# Nanobody variants against a cupin type-2 domain-containing protein

The target is a cupin type-2 domain-containing protein: MKKVTMSSVPRTKADMSDLGSGGLMTGTQVWRQSILDPADSNNFNFAIVAFDAGSRNKFHKHSGDQILVVTEGTGIVATDDESLTVTEGDVVVIPAGENHWHGAPDSTSMAHITITVKGSQTEQTEA

The starting nanobody, numbered sequentially along its chain, is: QVQLQESGGGLVQPGGSLRLSCAASGTIKGFYLMGWYRQAPGKERELVASIIGPDHIHYAESVEGRFTISRDNVKNTLYLQMNSLKPEDTAMYYCRDQISGSWGQGTQVTVSS

Here is the predicted structure of the unmutated complex.
């Protein structure tokens, strides 16, 4: 078995893109912490994603379920039809195939744990 | 793509009121992550108020209690009601949709005696 202390994993910058260019992350800056390596689990990916104020991912969907656990700040998780304000301690389940985005408003930052099914494919639906 | 146009700015005395409007083209659901920003001469643009979610509105400390953000989904319009205006509120006011990244052209508010 393996233990990882999440606070000991440094945040690294994600690649950012403008709206209309093909990358997933947009706005100010998004950061990642790789908590589990690919070899640590046959079933799950586990990482932290941190959104500086004014950053988000673009609309996308996954072929497997996604769980978000908010660990810092206040953010938004949205689908085509609804928007949820989320804050520390909130858990969001995004079923496979649901078109969504998440991130931070201009007023505050947000960070969350991301758990996905290993082998899940991502389809970006916003350019 | 969303196009935004502000209106309702003008010259007002201290203690007065103004209502700003932001007309949006295209469909906006709930106006979430939309808000008002302002920029005074020689200063950086600052957030004034935004609708973050259905039950969550953010106000800058400097305007809380005096300004009210609201929306009309039928008219596709975001509003800023500004009461008890002070000379420090003098600025160009901009509407922004964070999702599309769009800004309006701005409307000038001048508070002077």
């Amino acid at each position: 078995m393996k233990k990882v202390t999440m606070s000991s994993v440094p945040r690294t910058k994600a690649d950012m893109s403008d709206l209309g260019s093909g990358g997933l992350m947009t706005g100010t800056q998004v950061w990642r912490q790789s908590i589990l390596d690919p070899a640590d689990s046959n079933n799950f990916n586990f990482a932290i994603v941190a959104f500086d104020a004014g950053s988000r991912n673009k609309f996308h969907k996954h072929s497997g379920d996604q769980i978000l656990v908010v660990t810092e700040g206040t953010g938004i998780v949205a689908t085509d039809d609804e928007s949820l304000t989320v804050t520390e301690g909130d858990v969001v389940v995004i079923p496979a195939g649901e078109n969504h985005w998440h991130g931070a408003p201009d007023s505050t930052s947000m960070a969350h744990i991301t758990i996905t099914v290993k082998g899940s494919q991502t389809e970006q639906t916003e350019a | 793509q969303v196009q935004l146009q502000e209106s309702g700015g003008g010259l007002v005395q201290p203690g007065g009121s103004l209502r700003l409007s932001c007309a949006a083209s295209g469909t906006i659901k709930g106006f979430y992550l939309m808000g008002w920003y302002r920029q005074a001469p020689g200063k950086e643009r600052e957030l004034v108020a935004s609708i973050i979610g259905p039950d969550h509105i953010h106000y800058a400390e400097s305007v809380e209690g005096r300004f009210t953000i609201s929306r009309d989904n039928v008219k596709n319009t975001l509003y800023l009601q500004m009461n008890s205006l002070k000379p420090e509120d003098t600025a160009m006011y901009y509407c922004r949709d964070q999702i599309s990244g769009s800004w309006g052209q701005g409307t000038q508010v001048t508070v002077s005696s």

Every structure here is a computed model of the two proteins together, and every binding outcome is predicted from such models, not measured.

## CDR3 and its neighbouring loops

The first variant makes two swaps in the binder, L33→I in CDR1 and Q98→Y in CDR3. The starting design has no reliable placement on the target, so neither old residue has a known partner. The pair is predicted to bind worse, and the start remains the working design. The variant cannot be placed either, which leaves no basis for blaming one swap over the other.

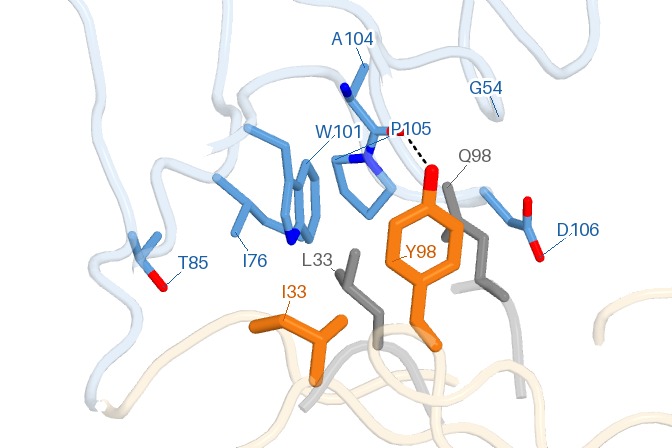
The binder's L33→I and Q98→Y, with old side chains in gray, new ones in orange, and target residues including I76, W101 and D106 in blue. The close-ups each come from a single predicted structure, whose polar contacts are dashed; the text follows the consensus of the predictions, so the two can differ.

Next, Y32→F removes a hydroxyl from CDR1 and R96→G removes a charged side chain from CDR3, both at positions without assigned contacts. This variant scores below the working design. Glycine might loosen the loop, but there is no dependable complex to support that reading.

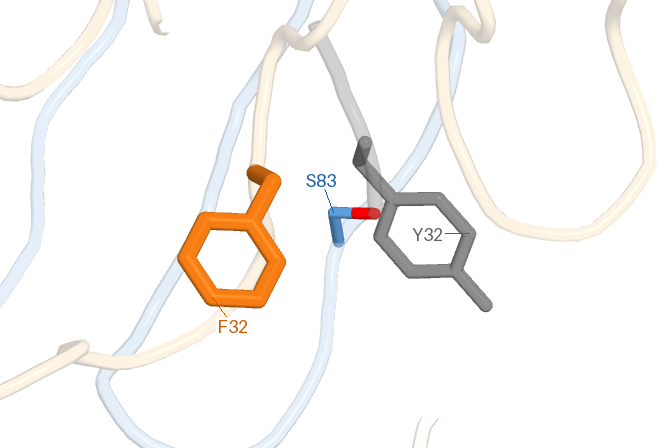
The binder's Y32→F, shown with target S83.

Q98→E turns the CDR3 amide, whose partners are undefined, into an acid of similar shape. The swap is predicted to impair binding. Added charge is the main chemical difference, though the model is too uncertain to show what that charge meets.

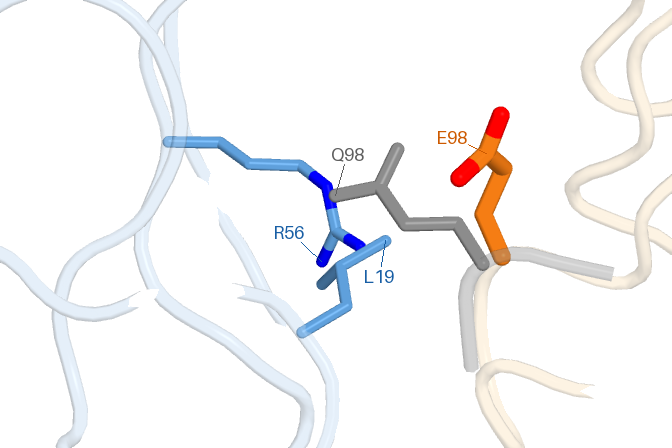
Q98→E with target L19 and R56, the old binder superimposed on the new pose.

G101→K puts a long, positive side chain on a CDR3 glycine with no established contacts. It is predicted to be harmful. The binder still has no settled position, so bulk, charge and lost backbone freedom cannot be told apart.

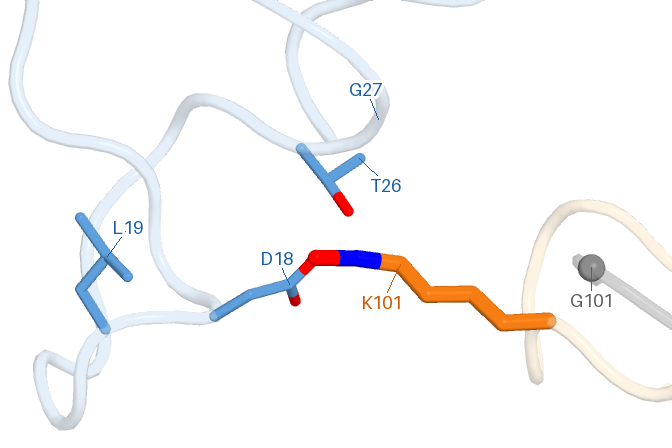
The binder's G101→K, shown with target D18, L19, T26 and G27.

One residue earlier, S100→T adds a methyl group to a serine that likewise has no known partner. The swap is predicted to be harmless but brings no gain, and serine stays. The placement remains unresolved; perhaps one small hydroxyl side chain serves much like another.

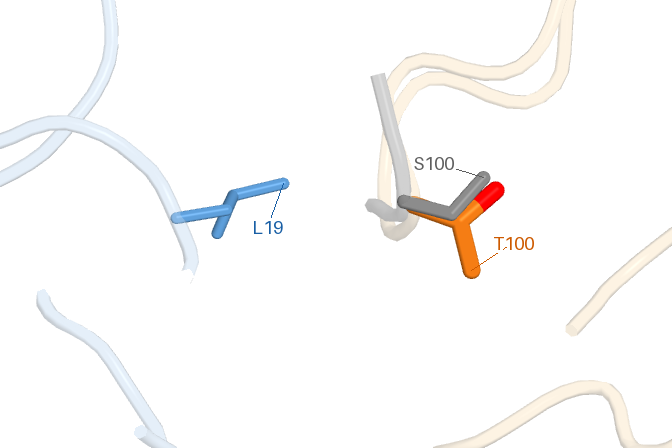
The binder's S100→T, shown with target L19.

K29→N takes a positive charge out of CDR1, while I52→K puts one in place of a hydrophobic CDR2 residue. Neither old side chain can be located against the target. The variant scores below the working design, and its equally uncertain pose offers no explanation.

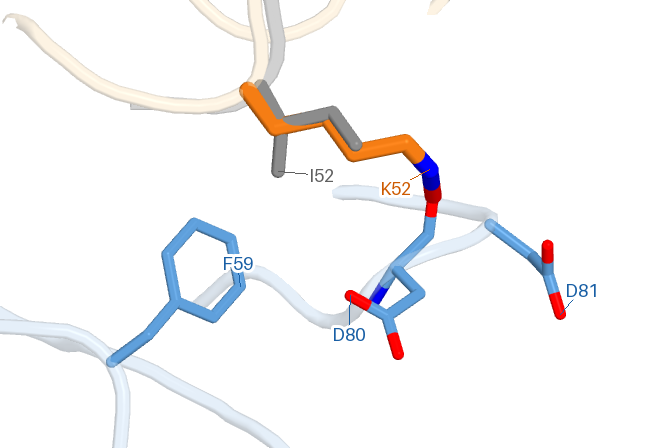
I52→K with target F59, D80 and D81, the old binder overlaid on the new pose.

I99→V shortens a CDR3 side chain, again without assigned contacts, by one carbon. This variant is predicted to bind better and becomes the working design. The binder now takes a definite position, with V99 making a backbone hydrogen bond to target R56 and resting against target W101. Valine keeps the branched, hydrophobic character of isoleucine, and its smaller size may let the loop sit close enough for that hydrogen bond.

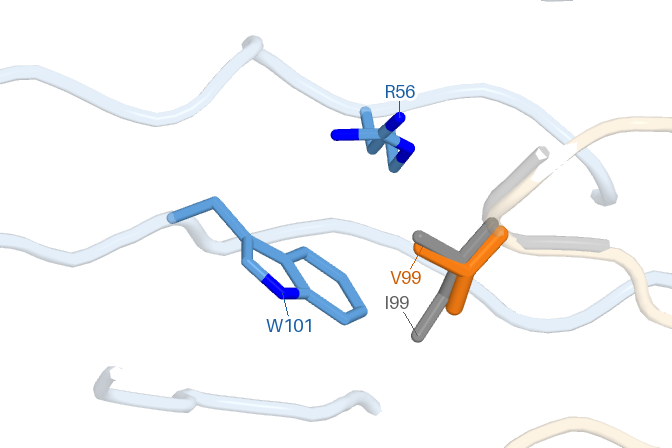
The binder's I99→V, shown with target R56 and W101.

## CDR1, CDR2 and the far side of CDR3

Three swaps now come together: G30→R and Y32→E in CDR1, and H56→M in CDR2. Beforehand, G30 has no consistent partner, Y32 lies against target A78, S83 and W101, and H56 touches target T85. The combination is predicted to improve binding, and all three are carried forward.

R30 hydrogen-bonds to the backbone of target T79 and D80 and leans on target E82. E32 only grazes target I76, A78, S83 and W101, while M56 keeps target T85 and adds T74. Arginine has the reach and the hydrogen-bond donors to suit this acidic target loop, and flexible methionine can fit against two threonines. Those gains plausibly outweigh the lost tyrosine packing, but no single swap can be credited.

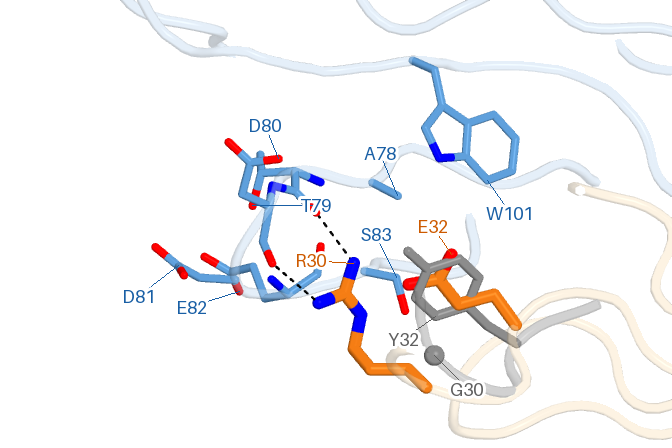
The binder's G30→R and Y32→E, with target residues including T79, D80, E82, S83 and W101.

In CDR3, S100→D and G101→M replace two small residues that just brush target L19. The variant is predicted to bind far worse. It no longer holds a reliable pose. An acid beside a leucine, or a large side chain where there was none, could disturb the loop next to the binder's V99.

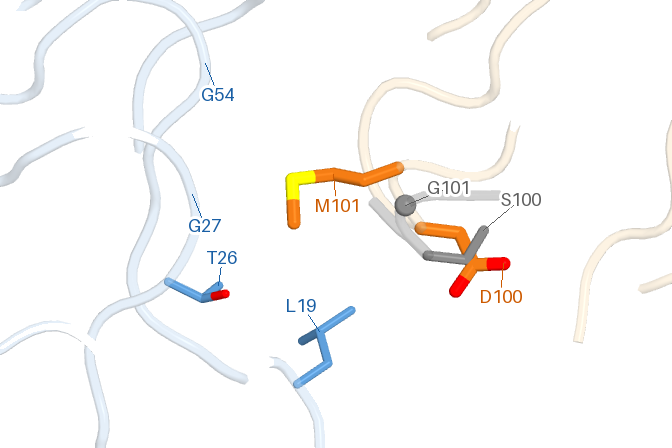
The binder's S100→D and G101→M, shown with target L19, T26, G27 and G54.

S100→R changes only the serine, with its light touch on target L19. It scores far below the working design, and the placement again becomes uncertain. Variants with either charge here have fared badly, whereas threonine was tolerated in the starting design, which suggests a preference for something small and neutral.

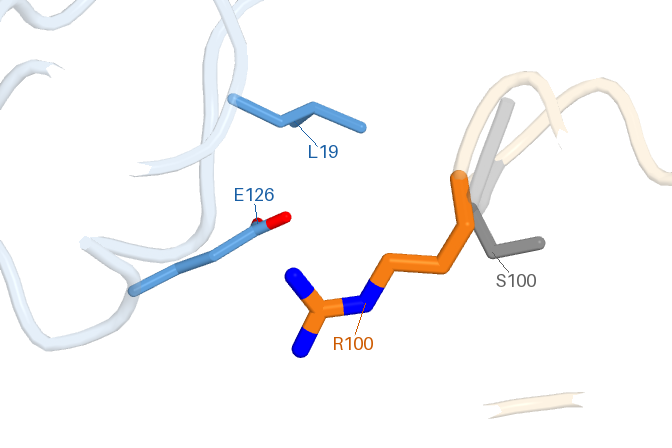
S100→R with target L19 and E126, the variant superimposed on the earlier design's pose.

The next variant combines K29→H, P54→Y and H58→N. In the working design, K29 forms a salt bridge with target D80, P54 sits against target S83 and L84, and H58 meets target S107. Together the swaps are predicted to be very harmful. No trustworthy contacts remain to inspect, and the cause could be the removed charge, the altered CDR2 packing, or both.

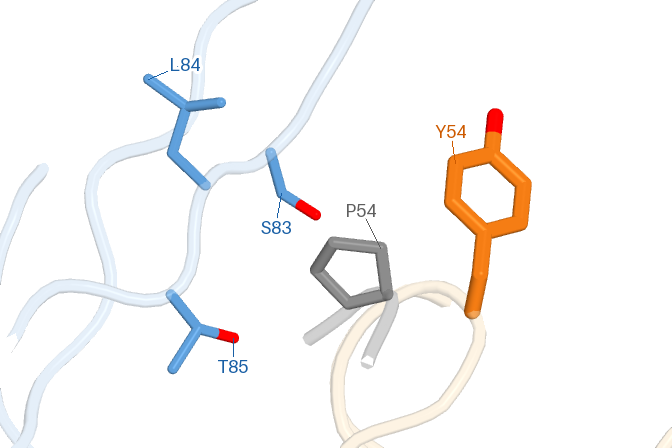
The binder's P54→Y, shown with target S83, L84 and T85.

L33→A trims a CDR1 leucine that touches target I76, W101 and P105. It is predicted to bind worse, so leucine stays. Alanine reaches only I76, and the binder shifts. Its R30 loses the hydrogen bonds to the backbone of target T79 and D80, and its P54 leaves target S83. In exchange, binder K29 meets target D81, while binder E32 hydrogen-bonds to target T85 and binder I52 presses against that same threonine. The leucine probably fills a hydrophobic patch and thereby holds the other contacts in register.

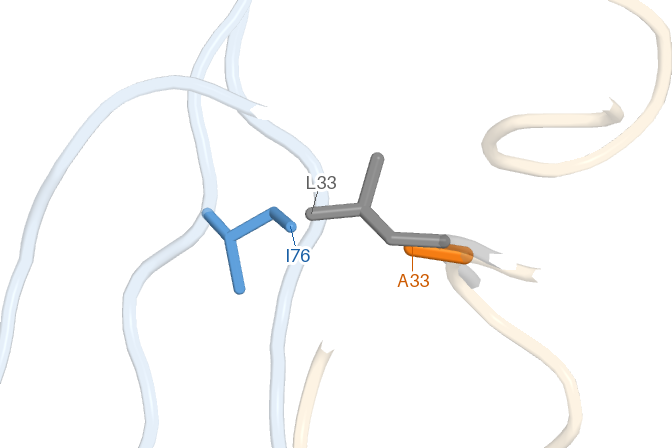
L33→A with target I76, the old binder overlaid on the new pose.

## CDR2 and position 98 of CDR3

Q98→E is tried again, now in a design where the glutamine hydrogen-bonds to the backbone of target A104 and D106 and lies against P105 and D106. The swap is predicted to impair binding severely. The binder loses its defined position. A likely reason is that glutamate gives up the amide's hydrogen-bond donor and brings a negative charge close to target D106.

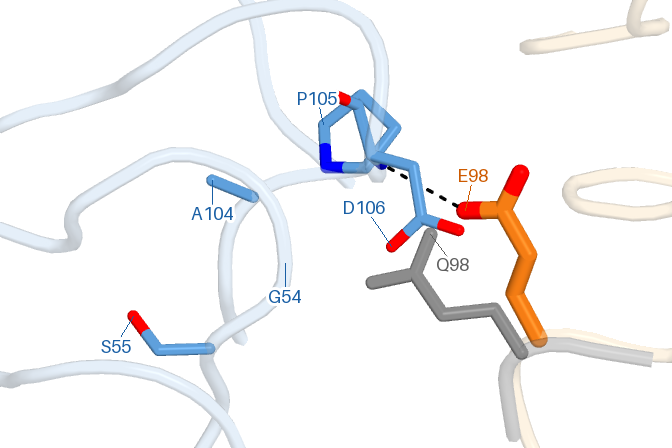
The binder's Q98→E, with target residues including A104, P105 and D106.

P54→W puts a large aromatic side chain in place of the CDR2 proline that rests on target S83 and L84. It scores far below the working design. The complex is no longer well defined, so one can only suspect that tryptophan is too bulky or that the turn depends on proline's rigidity.

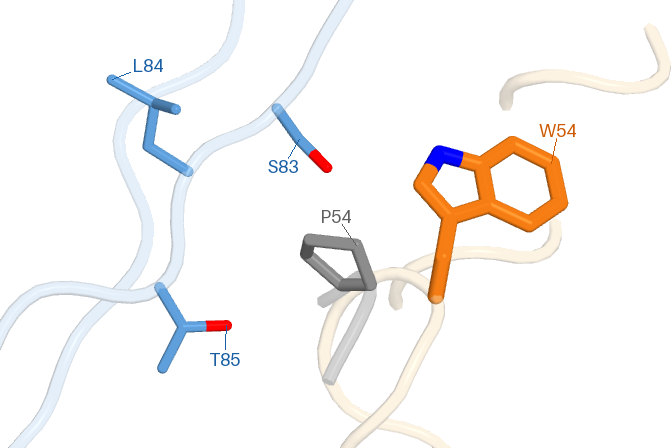
The binder's P54→W, shown with target S83, L84 and T85.

P54→K offers the same site on target S83 and L84 a flexible, charged side chain. This variant is predicted to bind much worse, and it too lacks a dependable pose. Tyrosine, tryptophan and lysine all add length and remove proline's backbone constraint, so a compact, preorganized turn seems to matter.

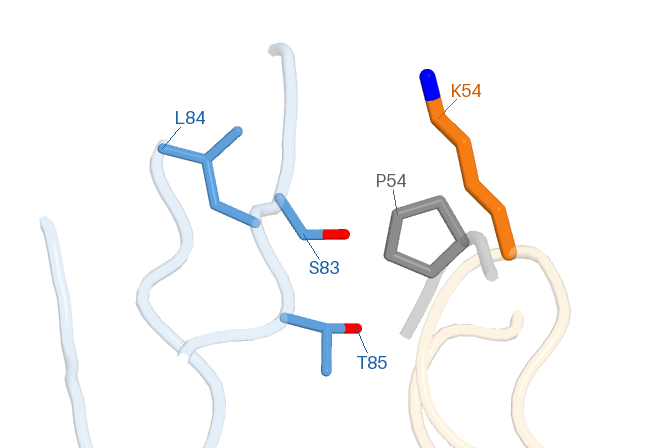
The binder's P54→K, shown with target S83, L84 and T85.

H58→W enlarges the CDR2 ring that lies against target S107. The swap is predicted to be helpful and joins the working design. W58 keeps the same partner, and the binder's framework residue L47 gains a contact with target D106. The broader ring may cover this target loop more fully and help seat it against the framework.

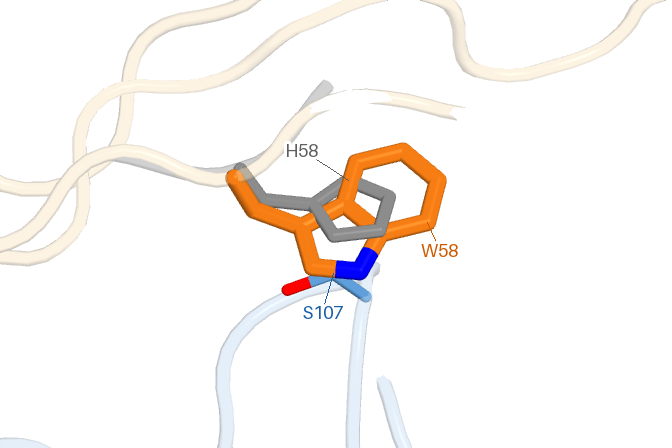
The binder's H58→W, shown with target S107.

F31→I in CDR1 is then paired with Q98→E. F31 has no lasting contact with the target, while Q98 still bonds to the backbone of target A104 and D106 and touches P105 and D106. The pair scores above the working design, and both swaps are kept.

I31 has no regular partner either. E98 retains the packing and backbone hydrogen bond at target D106, despite their like charges, but loses A104 and P105. Elsewhere, binder D55 trades its earlier hydrogen bond to target T85 for a backbone one and packs against that residue, and binder L33 loses target W101. These contacts do not readily explain the gain. Q98→E alone was predicted to be harmful twice, so its effect may depend on I31 or W58, or F31→I may outweigh a continuing cost.

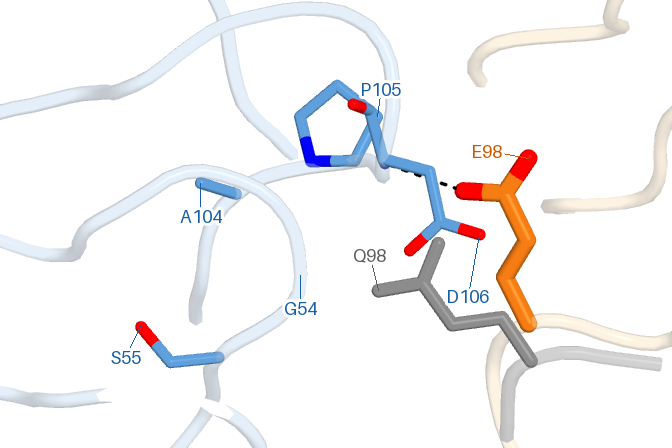
The binder's Q98→E, shown with target G54, S55, A104, P105 and D106.

## The whole interface

The best design overall carries G30→R, F31→I, Y32→E, H56→M, H58→W, Q98→E and I99→V. It is predicted to bind far better than the start, with a confidently modelled interface.

Its sequence is: QVQLQESGGGLVQPGGSLRLSCAASGTIKRIELMGWYRQAPGKERELVASIIGPDMIWYAESVEGRFTISRDNVKNTLYLQMNSLKPEDTAMYYCRDEVSGSWGQGTQVTVSS

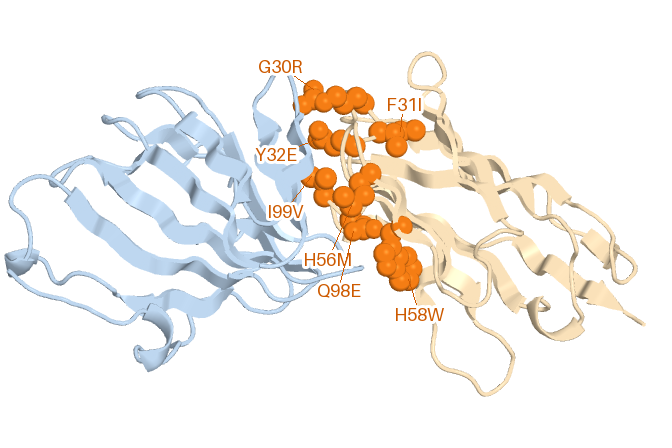
The final complex, with the target in pale blue, the binder in pale orange and the side chains that differ from the start as orange spheres.

The predictions favor aliphatic side chains of well-matched size against the target's I76, W101 and P105. The binder's L33 and I52 cover I76 and P105, and its V99 meets W101 while bonding through the backbone to target R56. Leucine is preferred to alanine at binder position 33, and valine to isoleucine at 99.

Along the target's stretch from T79 to T85, the favored design supplies hydrogen bonds and close packing. A long, positive donor at binder position 30 reaches the acidic loop, and binder E32 bonds to target S83. In CDR2, compact P54 sits on target S83 and L84, I52 and D55 make backbone hydrogen bonds to target T85, and flexible M56 spans target T74 and T85.

The target's D106 takes a salt bridge from binder R96 and a hydrogen bond from binder Y37, with binder L47 alongside, and target S107 favors a broad aromatic ring at binder position 58. Several of these roles rest on modelled contacts alone, since the residues were never changed singly.

The predictions argue against long or bulky replacements for the binder's P54, against cutting L33 down to alanine, and against large or charged residues at 100 and 101. Glutamate at 98 is favored only in the design that also carries I31 and W58, and should not be treated as a gain on its own.